# Editing a minibinder against a DUF2442 domain-containing protein

An aspartate in a loop of the target, a DUF2442 domain-containing protein, marked the meeting point of two helices from a 65-residue minibinder. Nothing here was measured: every structure and every effect on binding came from a computational prediction.

Target sequence: MYPSVKEVVPGDDYIISVVFDNGECGTLDMKPLLDFGVFQWIKDYDAFKRVRVAFDTIEWDCRVDLDPEYVYARCKAGKAA

Starting binder: SAERAYKRKVYALLRELVKEYPNHTEEVKLEIMRRVVAKLTPEERRFFDFEKMYIMALSVIIEYQ

Here is the predicted structure of the unmutated complex.
Amino acid sequence: MYPSVKEVVPGDDYIISVVFDNGECGTLDMKPLLDFGVFQWIKDYDAFKRVRVAFDTIEWDCRVDLDPEYVYARCKAGKAA
Amino acid sequence: SAERAYKRKVYALLRELVKEYPNHTEEVKLEIMRRVVAKLTPEERRFFDFEKMYIMALSVIIEYQ
Repeated sequence: MYPSVKEVVPGDDYIISVVFDNGECGTLDMKPLLDFGVFQWIKDYDAFKRVRVAFDTIEWDCRVDLDPEYVYARCKAGKAA
Repeated sequence: SAERAYKRKVYALLRELVKEYPNHTEEVKLEIMRRVVAKLTPEERRFFDFEKMYIMALSVIIEYQ
């Protein structure tokens, strides 16, 4: 069980800000994924910026999206003191 | 929506099936996809898109590596 993504804002250095529908927020650093498979398609900054909320998660115009459980887990893991 | 439910089910199946294989060669990825499709109802299969599911499978493999 995980909250749905409500808002996504692409930032500098391939970092994405995410707001969930439960009021929680966090960031995703996409750099570790960019050298692998389909994520290489968003290394181009114009492509990286073209991201939107899709269903429970985020999706780029090039059809790459993220597992919504992964998105929340990464944001939740980043909230440890 | 029916498409939202479809994607949730596919991601759930992919998360489990990826764990069953130690290596994710092209042949293994295609086998995982065939096993996902086999677990879908006829109604859910209407949303099936080979390229999209391949992207989803690769995403799961990379995200959890």

That aspartate was target D65. To one side, binder helix 1 lay against target F55 and the acids D56, D67 and E69. To the other, helix 4 covered a hydrophobic patch including target L33, F36, V38, F39 and W41. Each candidate was made from the best design so far, the incumbent, and compared with it.

## R34E and E63H

The predicted grip of the R34E and E63H candidate neither tightened nor loosened appreciably, so the starting design remained the incumbent. Binder position 34, in helix 2, made no lasting contact in either form. In helix 4, E63 had touched target F39, L66 and Y70 and hydrogen-bonded to the backbone of target D67, close to its negative charge. Histidine touched only target E69 and Y70, so lost contacts may have offset the relief from repulsion.

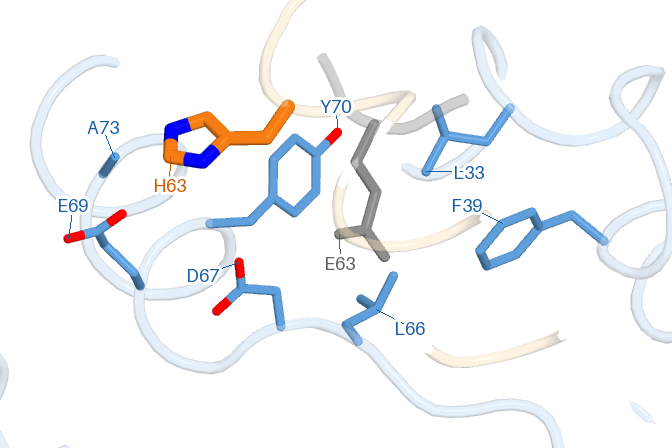
E63H near target F39, L66, D67, E69 and Y70, with the old side chain gray, the new one orange and target residues blue. Throughout, dashed lines are the polar contacts of just the one model drawn; the text counts only contacts that most of the models share.

## I62K

For I62K, the predicted outcome was a large loss of affinity. Binder I62, in helix 4, had nestled against target L33, F36 and F39. The candidate could not be placed reliably on the target, plausibly because this greasy patch offered nothing to compensate a lysine's charge.

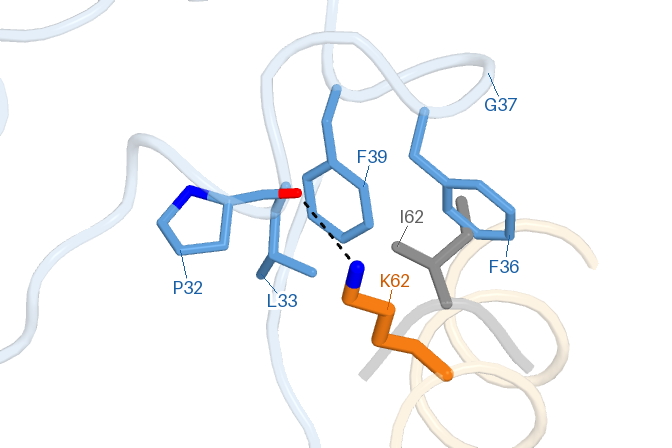
I62K beside target L33, F36 and F39.

## I55A

Set against the incumbent, I55A was predicted to bind far worse. The helix 4 isoleucine had rested on target V38 and W41, and with alanine no dependable binding arrangement emerged. A lone methyl group was probably too small to fill that space.

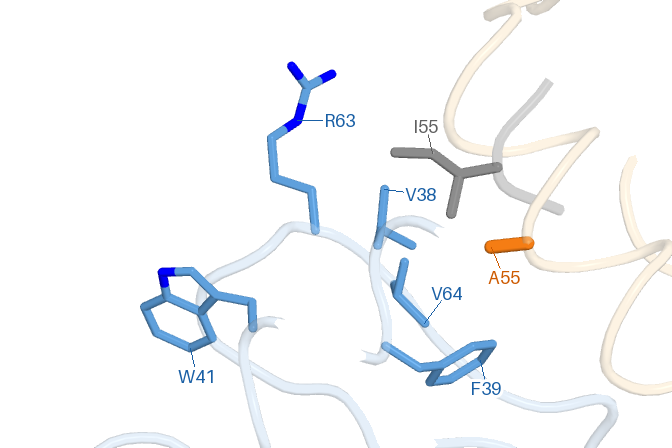
I55A beside target V38, W41 and V64.

## R8N

The modelled grip of R8N loosened sharply. Binder R8, in helix 1, had formed a salt bridge with target D56. Asparagine is shorter and neutral, so losing that pairing is a likely cause, although the candidate's placement was too uncertain to show new contacts.

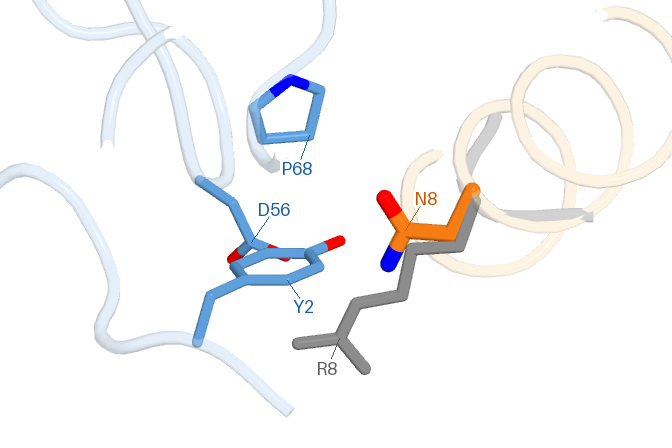
R8N laid onto the earlier design's pose, near target Y2, D56 and P68.

## R15M

The prediction for R15M was a loss of affinity. Further along helix 1, R15 had lain against target D67 and E69 and formed salt bridges with both. This candidate also lacked a trustworthy pose. Methionine is long and flexible but uncharged, suggesting that this acidic spot needed more than packing.

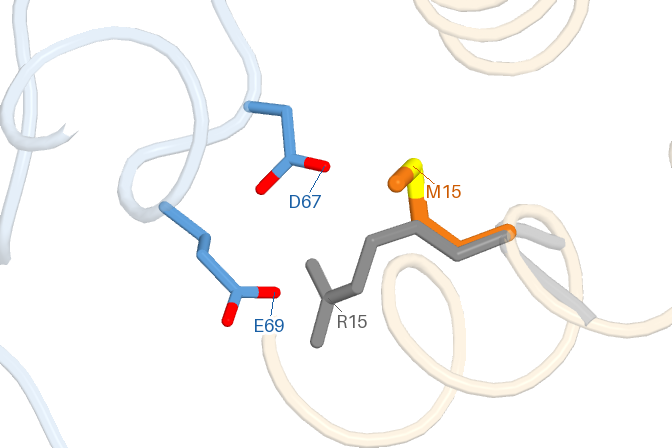
R15M laid onto the earlier design's pose, near target D67 and E69.

## A5E and K7R

The A5E and K7R candidate was judged about equal to the incumbent in predicted binding and was not kept. Both edits lay in helix 1, where position 5 stayed clear of the target. R7 preserved the lysine's contact with target F55 and salt bridge to target D65, and added a bridge to target E59. That extra pairing came with no net benefit.

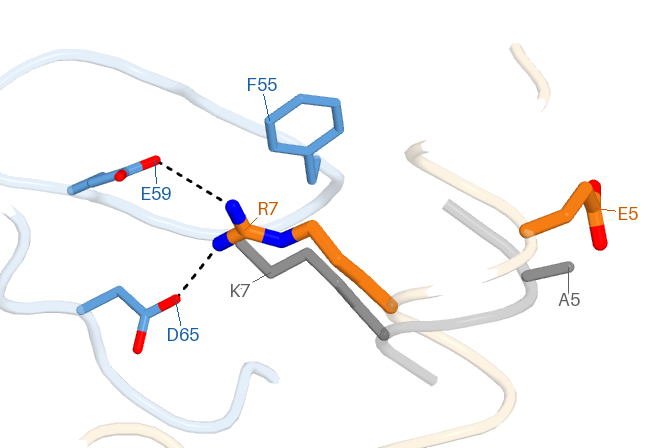
K7R and A5E, with target F55, E59 and D65.

## K7Y

The predicted grip of K7Y tightened, and it became the incumbent. Tyrosine stayed against target F55 but gave up the salt bridge to target D65, while binder D49 lost its bridge to target R63. An aromatic ring may have suited the neighbouring phenylalanine well enough to outweigh both, since exposed salt bridges compete with water and often contribute little.

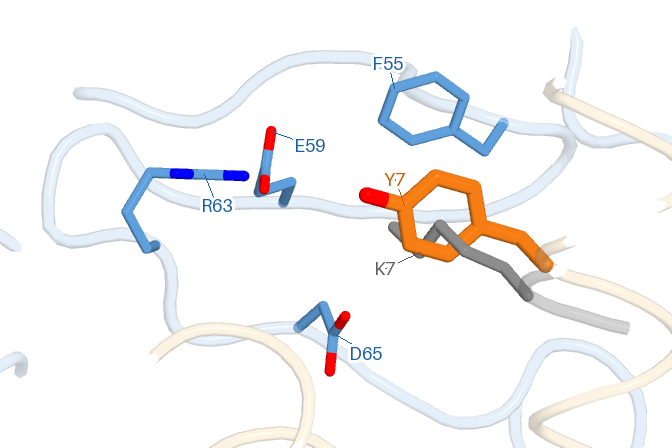
K7Y near target F55, E59, R63 and D65.

## L58E

For L58E, the computed outcome was a gain of affinity, and the edit was carried forward. The helix 4 leucine had simply leaned on target V38. Glutamate kept that contact and added a hydrogen bond to the same residue's backbone, which may have helped. Other contacts shifted too: binder R4 and R15 gained hydrogen bonds to target F55 and Y2, while binder S59 and E63 lost theirs to the target backbone.

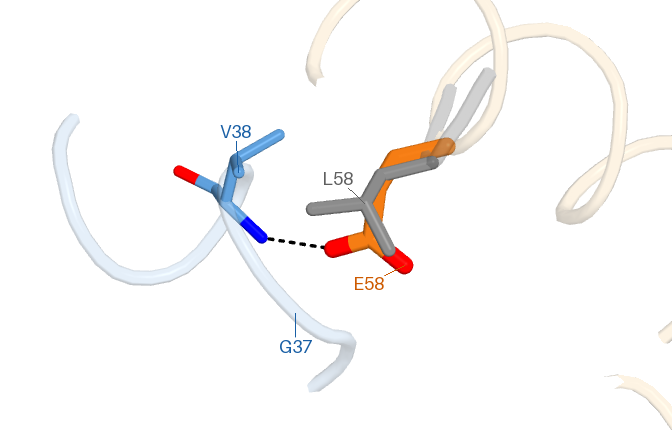
L58E beside target G37 and V38.

## Y11R

Compared with the incumbent, Y11R was predicted to bind worse. In helix 1, Y11 had hydrogen-bonded to target D65 while lying across L66, D67 and P68. Arginine made a salt bridge with target D65 but packed only against P68. The broad ring was apparently worth more than a complementary charge.

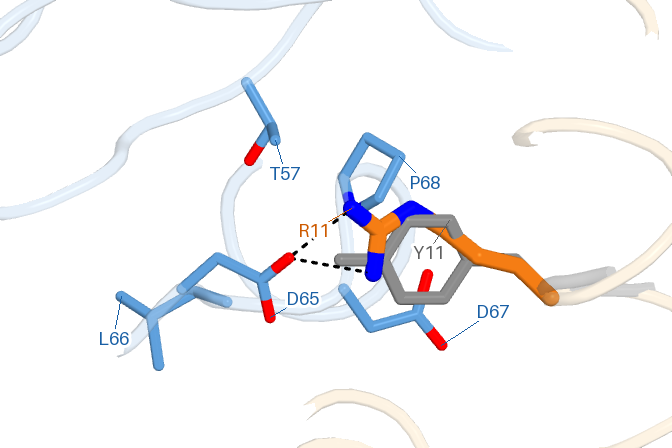
Y11R near target D65, L66, D67 and P68.

## E51D and E63L

With E51D and E63L, the modelled grip tightened, and both helix 4 edits joined the incumbent. Binder E51 had only grazed target W41, and D51 made no lasting contact. Binder E63 had been sitting near the like charges of target D67 and E69, whereas leucine settled among target L33, F39, L66, D67 and Y70. Exchanging repulsion for hydrophobic packing is a plausible explanation, although neither edit was tried alone.

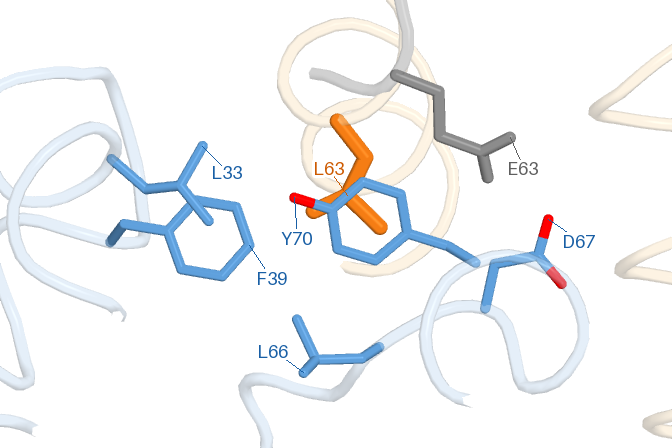
E63L among target L33, F39, L66, D67 and Y70.

## T25S

The predicted outcome for T25S was essentially no change in affinity, and the incumbent stayed. Neither threonine nor serine engaged the target from this binder loop, consistent with a conservative edit away from the interface.

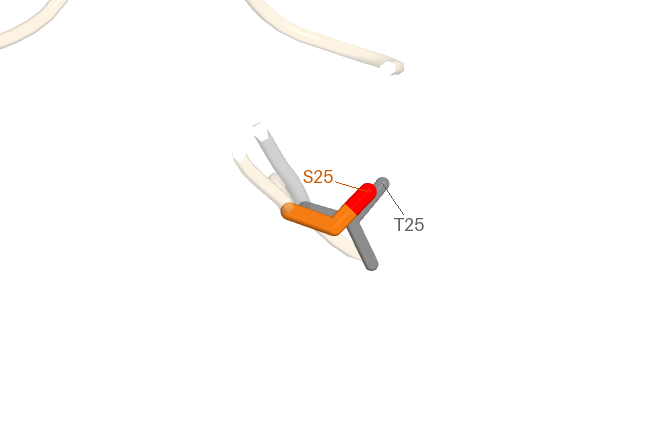
T25S, with no target residue close enough to be drawn.

## K52Q

K52Q fell below the incumbent in predicted binding. From helix 4, K52 had formed salt bridges with target E59 and D65 and hydrogen-bonded to the backbone of target R63. Glutamine made hydrogen bonds to target R63 and D65, and binder D49 regained its salt bridge. These seemingly could not replace a positive charge held between two acids.

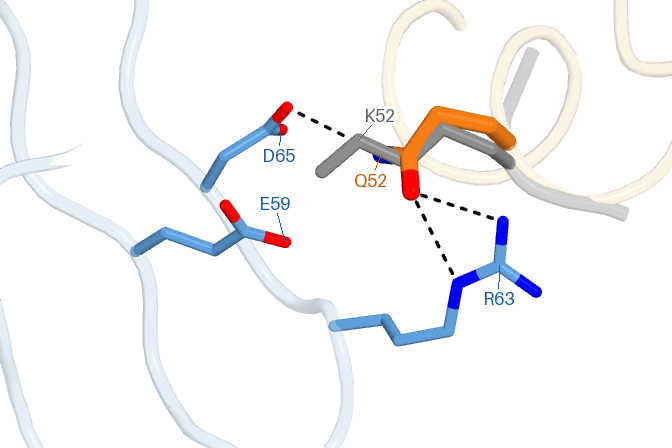
K52Q near target E59, R63 and D65.

## I55F

The computed grip of I55F loosened. In the incumbent, I55 touched target V38, W41 and R63. The phenylalanine lay against target R63 and V64 instead, leaving V38 and W41. Its flat, larger ring probably fitted this spot less well than the branched isoleucine.

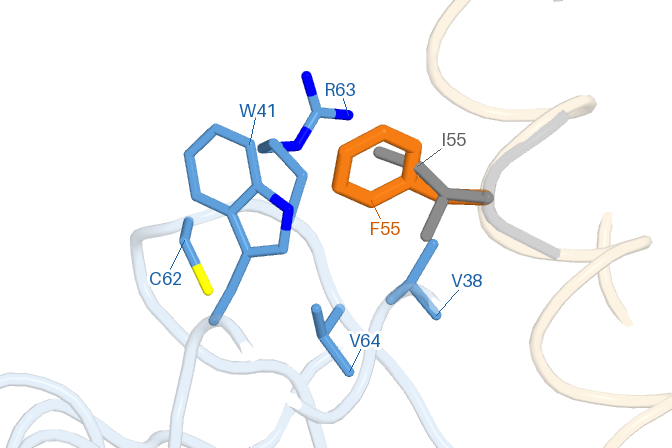
I55F among target V38, W41, R63 and V64.

## K52Y and Q65V

For K52Y with Q65V, the prediction was a large loss of affinity. Tyrosine touched target E59 and R63 and hydrogen-bonded to E59, but the lysine's salt bridges were gone. At the binder's tail, valine lost the glutamine's glancing contact with target F36. The missing charge would fit the K52Q result, though the paired edits left the blame uncertain.

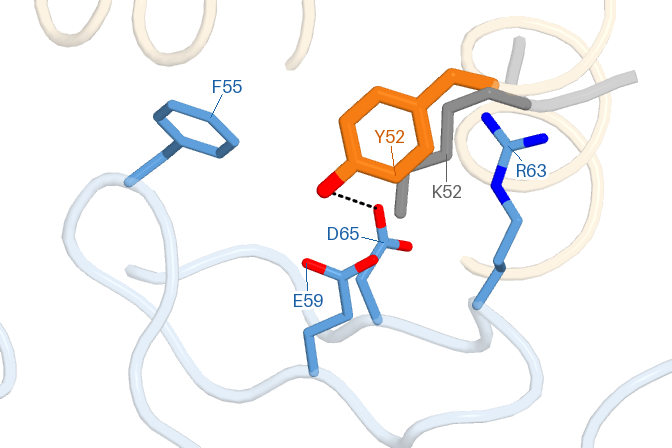
K52Y near target F55, E59, R63 and D65.

## R4Y and L63W

Weighed against the incumbent, the R4Y and L63W candidate was predicted to bind far worse. In helix 1, tyrosine touched target F55 and D56 but lacked the arginine's salt bridge to D56 and hydrogen bond to target S4. In helix 4, tryptophan lay against target Y70 and R74, outside the hydrophobic recess that leucine had filled. Lost charge, excess bulk or both could have been responsible.

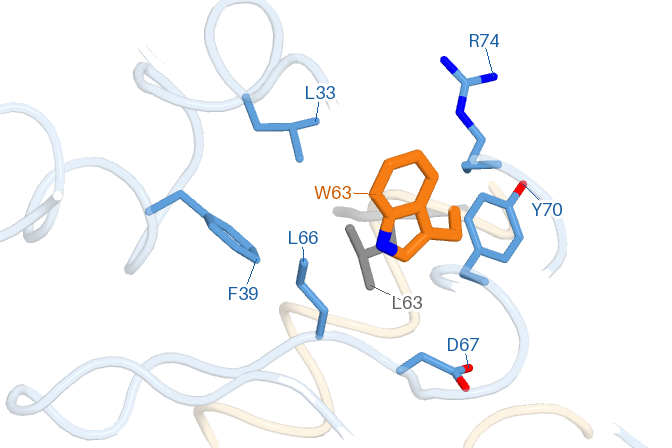
L63W with target L33, F39, L66, Y70 and R74.

## E58V and I62Y

The predicted grip of the E58V and I62Y candidate loosened greatly. Binder position 58 still touched target G37 and V38, and position 62 still touched target F36, G37 and F39. These unchanged contacts did not explain the loss or show which edit caused it.

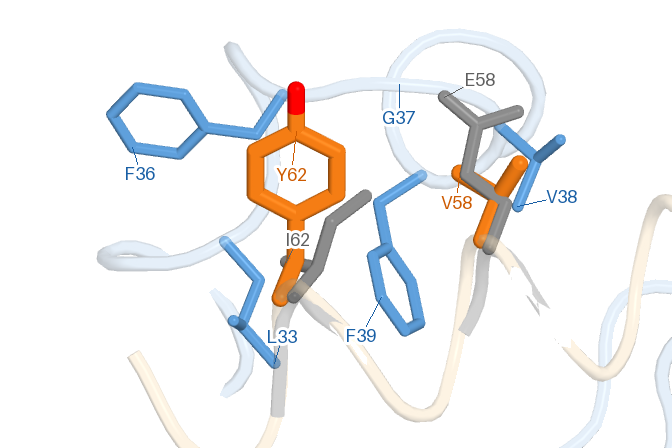
I62Y and E58V near target F36, G37, V38 and F39.

## A5E

For A5E alone, the predicted outcome was a gain of affinity, making it the incumbent. Binder position 5 again had no lasting target contact, though its neighbour R4 gained a hydrogen bond to the backbone of target F55. An indirect effect on helix 1 is possible, but the contacts gave no firm explanation. The same edit had brought no gain earlier, in another background and paired with K7R.

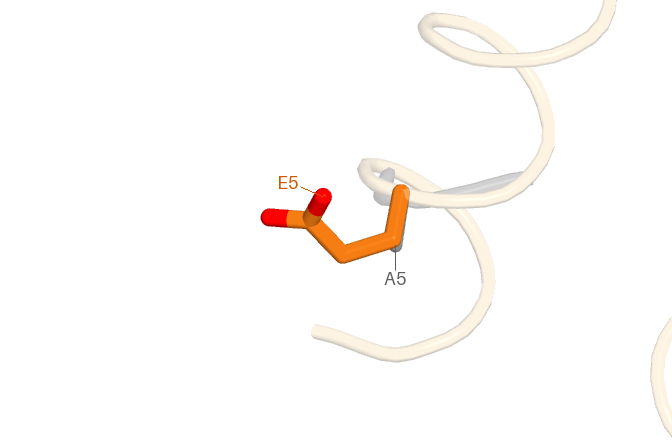
A5E, with no target residue near enough to be shown.

## R4Q and Y7R

The R4Q and Y7R candidate was judged far worse than the incumbent in modelled binding. Glutamine stayed against target F55 and D56 but lost the arginine's backbone hydrogen bond and salt bridge. Binder R7 kept touching target F55 and added salt bridges to target E59 and D65. Those additions did not rescue the pair, and either edit may have contributed to the loss.

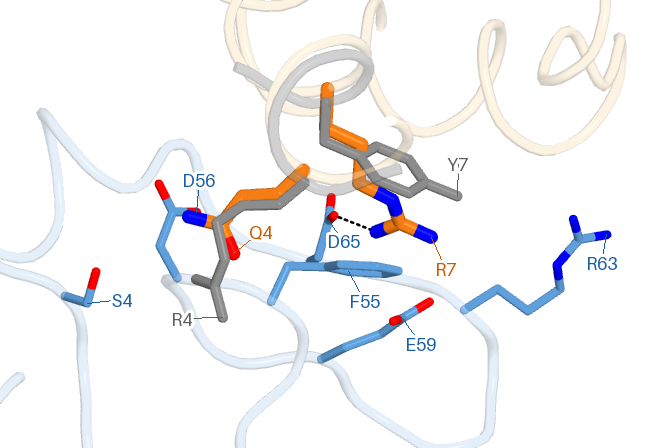
R4Q and Y7R near target F55, D56, E59 and D65.

## I55T

The expected grip of I55T loosened markedly. Threonine kept the isoleucine's contacts with target V38 and V64 but lost W41 and R63, and binder R4 parted from target F55. Although branched like isoleucine, threonine is shorter and polar. Together with alanine and phenylalanine, it suggested that this position needed a hydrophobic side chain of closely matched size and shape.

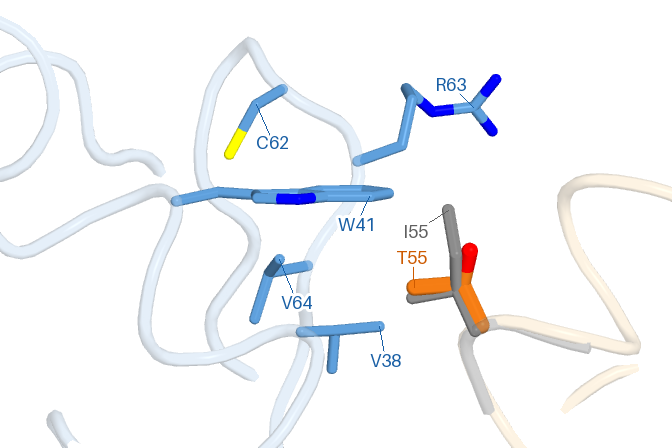
I55T among target V38, W41, R63 and V64.

## The final design

The best design overall was the incumbent established by A5E. It carried A5E, K7Y, E51D, L58E and E63L, and was predicted to bind far better than the start, with a confidently modelled interface.

Final binder: SAEREYYRKVYALLRELVKEYPNHTEEVKLEIMRRVVAKLTPEERRFFDFDKMYIMAESVIILYQ

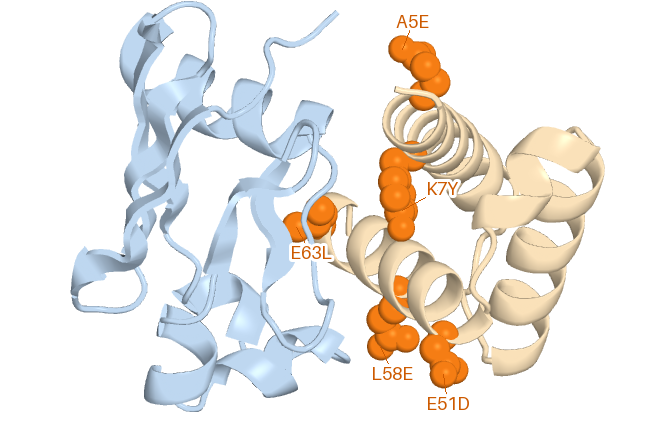
The whole final complex, with the target pale blue, the binder pale orange and side chains that differ from the start as orange spheres.

## What this target wants from a binder

Along binder helix 1, the predictions favored arginines facing acids: R4 and R8 at target D56, and R15 at target D67 and E69. The case for R4 rested on paired edits. Tyrosine was preferred at binder position 7, against target F55, and at position 11, across the target loop from D65 to P68.

Along helix 4, they favored lysine at position 52, between target E59 and D65, followed by medium-sized aliphatic side chains. Binder I55 met target V38 and W41, binder I62 met target F36 and F39, and binder L63, supported only by paired edits, sat among target L33, F39, L66 and Y70. Glutamate was preferred at binder positions 5 and 58 for less certain reasons, as E5 made no steady contact and the E58 hydrogen bond did not persist.

The predictions argued against neutralizing binder R8, R15 or K52, placing a charge at position 62, or making position 55 smaller, polar or aromatic. Candidates with large rings at 62 or 63 also fared poorly, though each carried a second edit. At positions 7 and 11, the modelled interface favored keeping aromatic packing over exchanging it for another salt bridge.